The target was profilin from Digenea: MTTYPYYNPWEAHCRSLLENHHELEALCICDHENHILGAAYTRLEFENLSTVESYQVKPLVMLLGAAKPGKSSVYFLGDHYLVVHTDKESIAAKSGRKSLFLRTTSSLHIIGLNMESDGQGKHDGGKDAMCAIHDYFEAADF

The starting minibinder was: SEEARLFFKPVFLGARAMLRVVLAEKGREDLLEEFEVDVEGFSEAEMRAWAFRAARVLLKYGSRYVEEQRRAKLRGEIQ

All structures and outcomes were computed rather than measured, with each effect judged by comparing predicted interfaces.

## Step 1: A55M and K73Y

Together, these substitutions in binder helix 3 were predicted to stabilize the complex greatly. A55 had touched only target W10, whereas the longer methionine also reached P9 and H13, plausibly burying more surface. Y73 kept the lysine's contact with target Y6. Neither was tested alone, and both entered the parent sequence.

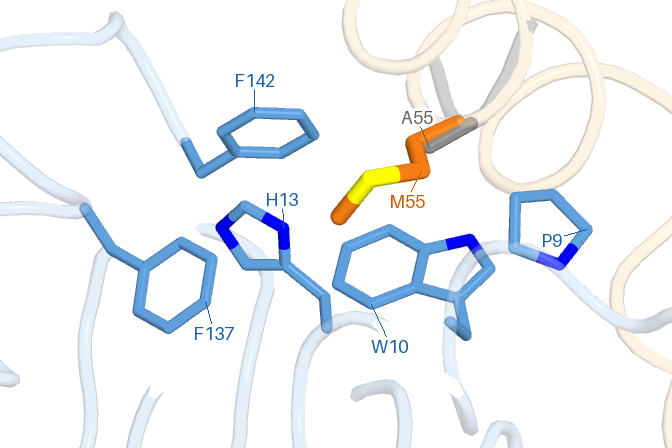
A55M is shown with the old side chain gray, the new one orange, and target P9, W10, H13, F137 and F142 blue. These views use one predicted model apiece and draw its polar contacts as dashes; some don't hold up in repeat predictions, and the text doesn't count them.

## Step 2: L6E

With L6E in helix 1, predicted binding was much stronger. Neither side chain contacted the target steadily, but neighboring binder F7 now lay against target A12, H13 and S16, while binder V11 and A15 left target Y7. Glutamate's preference for water may have repositioned the helix. L6E joined the parent sequence.

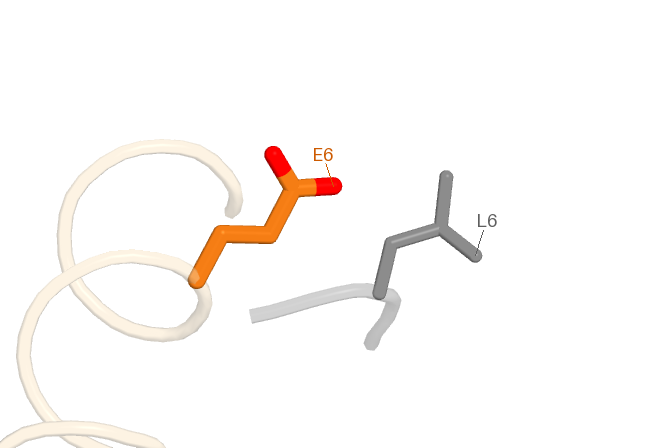
L6E is shown with the old binder overlaid on the new pose and no target residue nearby.

## Step 3: P10A

P10A in helix 1 was predicted to be harmless. Alanine met target Y7 as proline had, suggesting that the ring was dispensable. With no gain, the parent sequence stayed.

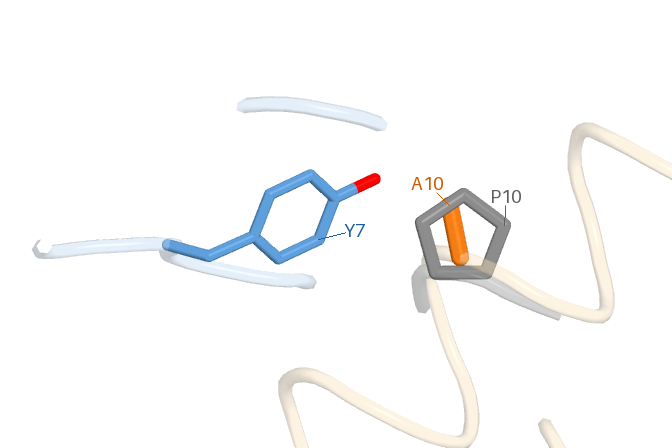
P10A is shown beside target Y7.

## Step 4: F7Y

The calculation strongly disfavored F7Y in helix 1, and it was dropped. Tyrosine lost phenylalanine's contacts with target A12, H13 and S16. Its added hydroxyl may have been too bulky or too polar to bury there.

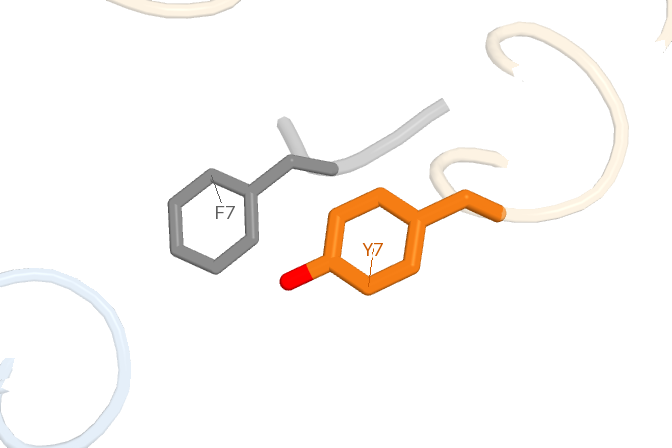
F7Y is shown with the old binder overlaid on the new pose and no target residue in range.

## Step 5: F8L and S63M

This pair made the design far less likely to bind, by the model, and was discarded. In helix 1, L8 lost F8's glancing contacts with target H13 and Y136. In helix 3, M63 rested against target D31 but lacked serine's hydrogen bonds to D31 and H35. Either loss could have mattered.

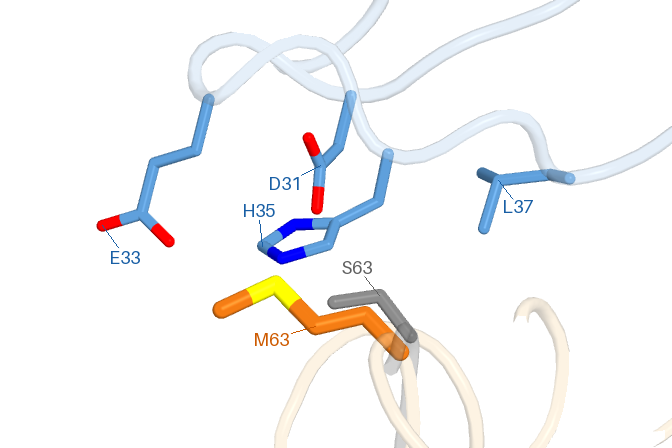
S63M is shown with target D31, E33, H35 and L37.

## Step 6: F8Y and V66S

Predicted binding was much weaker with F8Y and V66S, so neither was kept. Y8 had no steady target contact, and S66 in helix 3 only grazed target L37, against which valine had nestled. A small polar residue probably suited that leucine poorly, though the two effects were not separated.

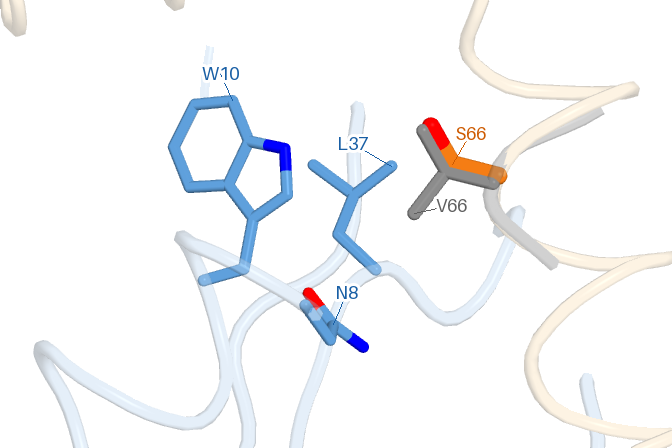
V66S is shown with target N8, W10 and L37.

## Step 7: Q79R

Q79R, in the binder's terminal loop, left predicted binding about the same and was not adopted. The hydrogen bond with target Y6 persisted, presumably because it joined two backbones and needed no particular side chain.

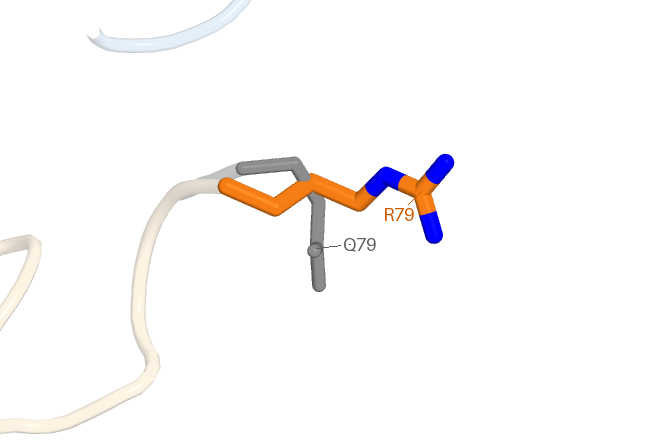
Q79R is shown with no target residue close enough to draw.

## Step 8: P10D and F52L

The calculation was indifferent to this pair, and the parent sequence stood. D10 still touched target Y7. In helix 3, L52 kept target A140 but gave up F52's contacts with H13, Y136 and F142. Those may have contributed little, or other changes, such as binder V11 reaching target H13, compensated.

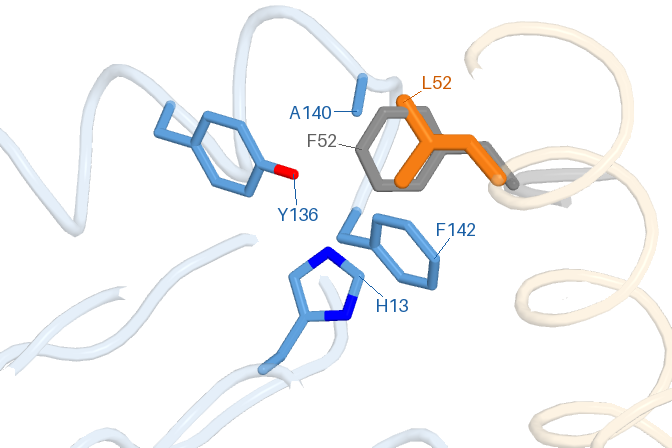
F52L is shown with target H13, Y136, A140 and F142.

## Step 9: F7N

F7N was predicted to destabilize the complex severely and was rejected. The contacts with target A12, H13 and S16 vanished, probably because a small polar amide could not replace a broad nonpolar ring.

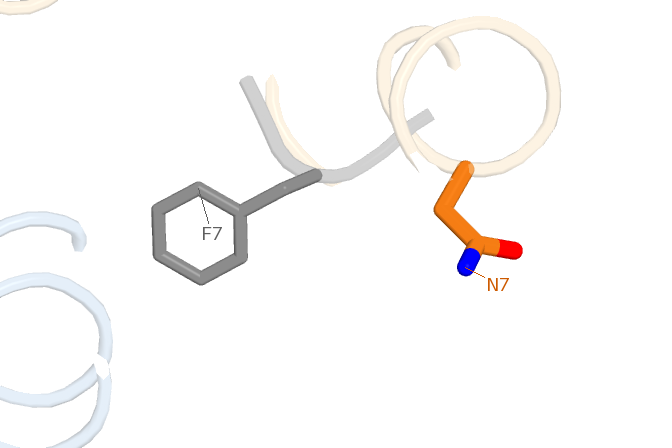
F7N is shown with the old binder superposed on the new pose and no target residue nearby.

## Step 10: V11W

By the model, V11W in helix 1 made binding far less likely, and valine stayed. Tryptophan met target Y7 instead of P9, and binder F7 lost its target contacts. The bulky ring seemingly shifted the helix.

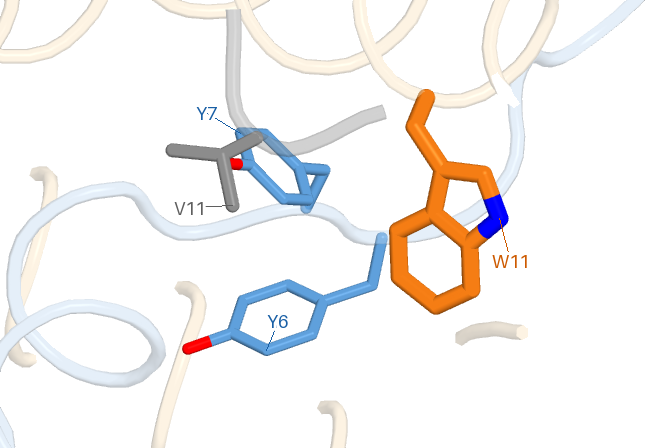
V11W is shown near target Y6 and Y7, with the old binder overlaid on the new pose.

## Step 11: E67K

Despite reversing a charge in helix 3, E67K was predicted to be neutral. Lysine stayed against target H35 but lost glutamate's hydrogen bonds to target S54 and the I36 backbone, which therefore appeared dispensable. The parent sequence kept E67.

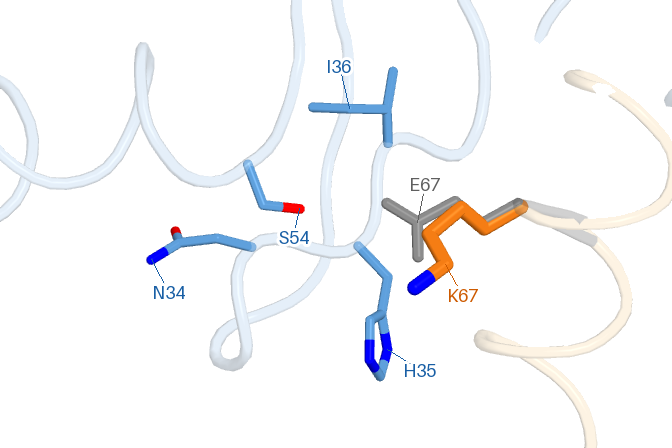
E67K is shown with target N34, H35, I36 and S54.

## Step 12: R70L

R70L in helix 3 was strongly disfavored by the calculation and set aside. Leucine still touched target I36, but could not reproduce arginine's hydrogen bonds to the target backbone at S50 and V52. Those bonds probably anchored this end of the helix.

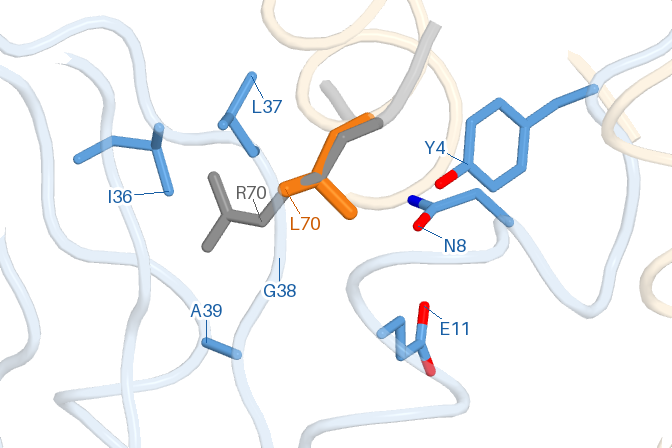
R70L is shown among target residues including E11, I36, L37 and G38.

## Step 13: F7S

Predicted binding became much weaker with F7S, which was not kept. Serine made no steady target contact, and was likely too short and polar to cover target A12, H13 and S16.

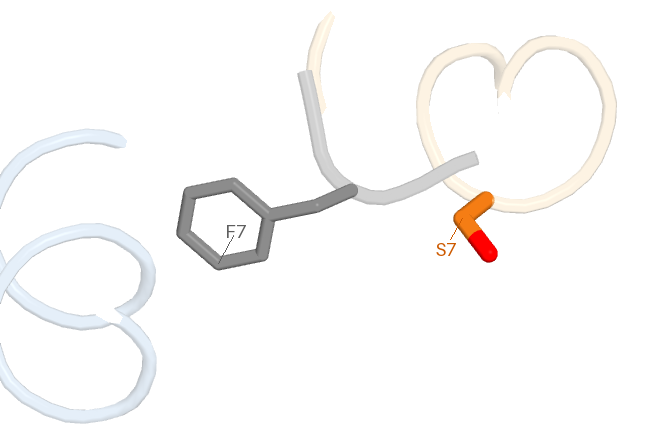
F7S is shown with the old binder laid over the new pose and no target residue in range.

## Step 14: F8V and R56Y

These substitutions were predicted to be harmful and were dropped. V8 lost F8's faint contacts. In helix 3, Y56 kept target F142 but lost arginine's contact with D141 and hydrogen bond to the A140 backbone. Binder F7 also disengaged, and the cost could not be assigned to either substitution.

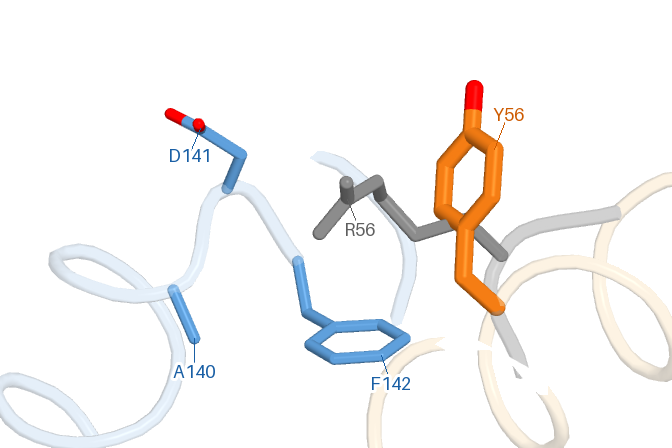
R56Y is shown with target A140, D141 and F142.

## Step 15: R56L and I78V

Predicted binding was essentially unchanged by this pair, so the parent sequence remained. L56 touched target D141 and F142 without the hydrogen bond to A140, suggesting that packing sufficed there. In the terminal loop, V78 met target Y6 as isoleucine had.

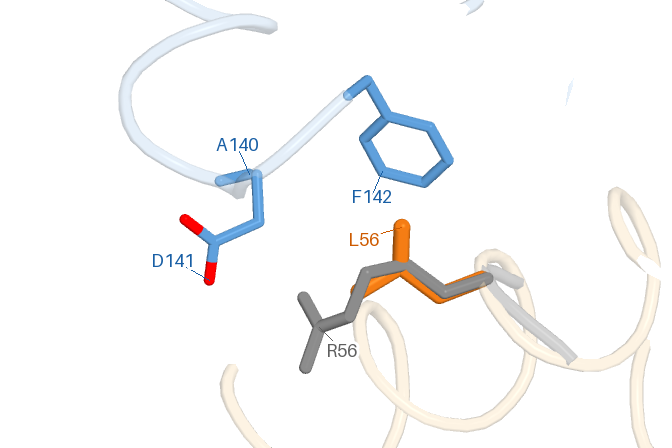
R56L is shown with target A140, D141 and F142.

## Step 16: F7E

F7E was predicted to be very harmful and was discarded. Glutamate held none of the ring's contacts with target A12, H13 and S16, consistent with the cost of burying a charge.

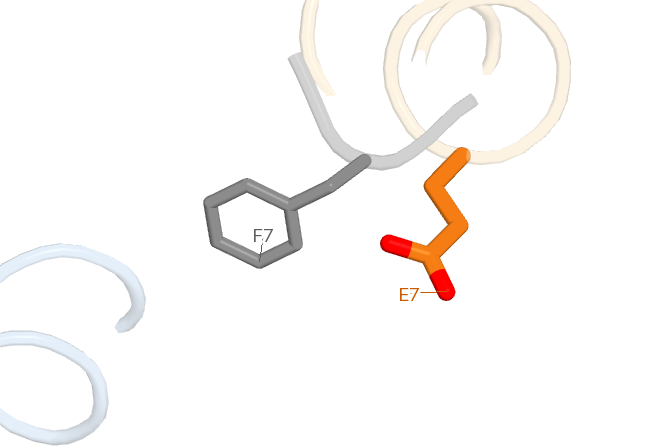
F7E is shown with the old binder superposed on the new pose and no target residue nearby.

## Step 17: L58Y and Q79M

The calculation heavily disfavored this pair, and neither was retained. Y58 in helix 3 pressed against target P9 and W10, which leucine had only brushed, and M79 kept the backbone bond with target Y6. However, binder F7 left the target. Tyrosine may have crowded helix 1, although it was not tested alone.

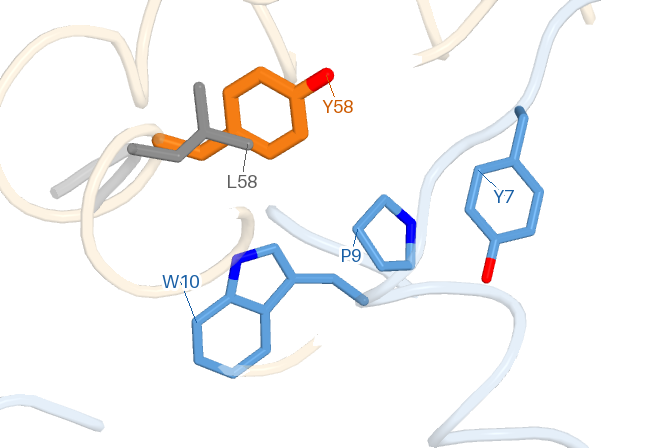
L58Y is shown with target Y7, P9 and W10.

## Step 18: E67L

E67L was predicted to destabilize the complex greatly and was rejected. Leucine lay against target H35 and I36 without glutamate's hydrogen bonds, and binder F7 lost target H13 and S16. Lysine had shed the same bonds harmlessly, so the likelier problem was a branched nonpolar residue at a polar site.

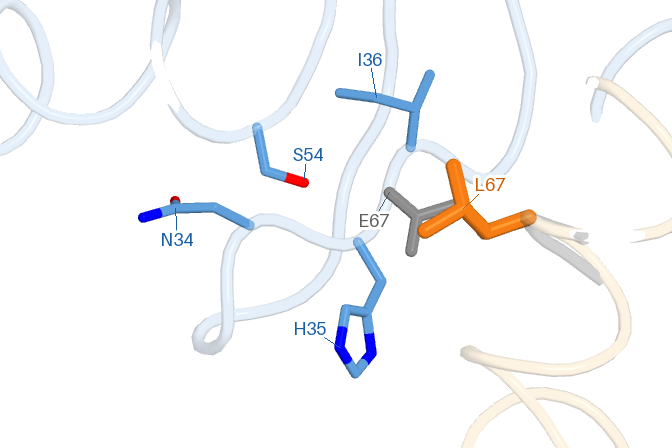
E67L is shown with target N34, H35, I36 and S54.

## What the predictions favored

The best design carried L6E, A55M and K73Y, and had a confidently modelled interface with much stronger predicted binding than the start: SEEAREFFKPVFLGARAMLRVVLAEKGREDLLEEFEVDVEGFSEAEMRAWAFRAMRVLLKYGSRYVEEQRRAYLRGEIQ

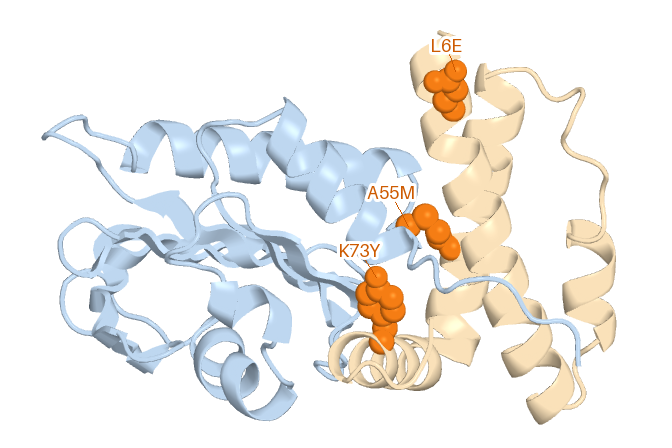
The final complex is shown with the target pale blue, the binder pale orange and the substituted side chains as orange spheres.

In binder helix 1, the predictions favored phenylalanine at position 7 against target A12, H13 and S16, apparently supported by glutamate at 6. In helix 3, they favored arginine at 70 bonded to the target backbone, and a long charged residue of either sign at 67. Binder M55 and Y73 were favored as a pair, covering target W10 and Y6 respectively. Paired substitutions also suggested, less firmly, keeping F8, a small hydrogen-bonding residue at 63 and a nonpolar one at 66.

Binder positions 10, 52, 56, 78 and 79 each tolerated some change. The predictions argued against tyrosine or other polar residues at 7, leucine at 67 or 70, and added bulk at 11 and possibly 58, where new contacts came with the loss of those made by F7.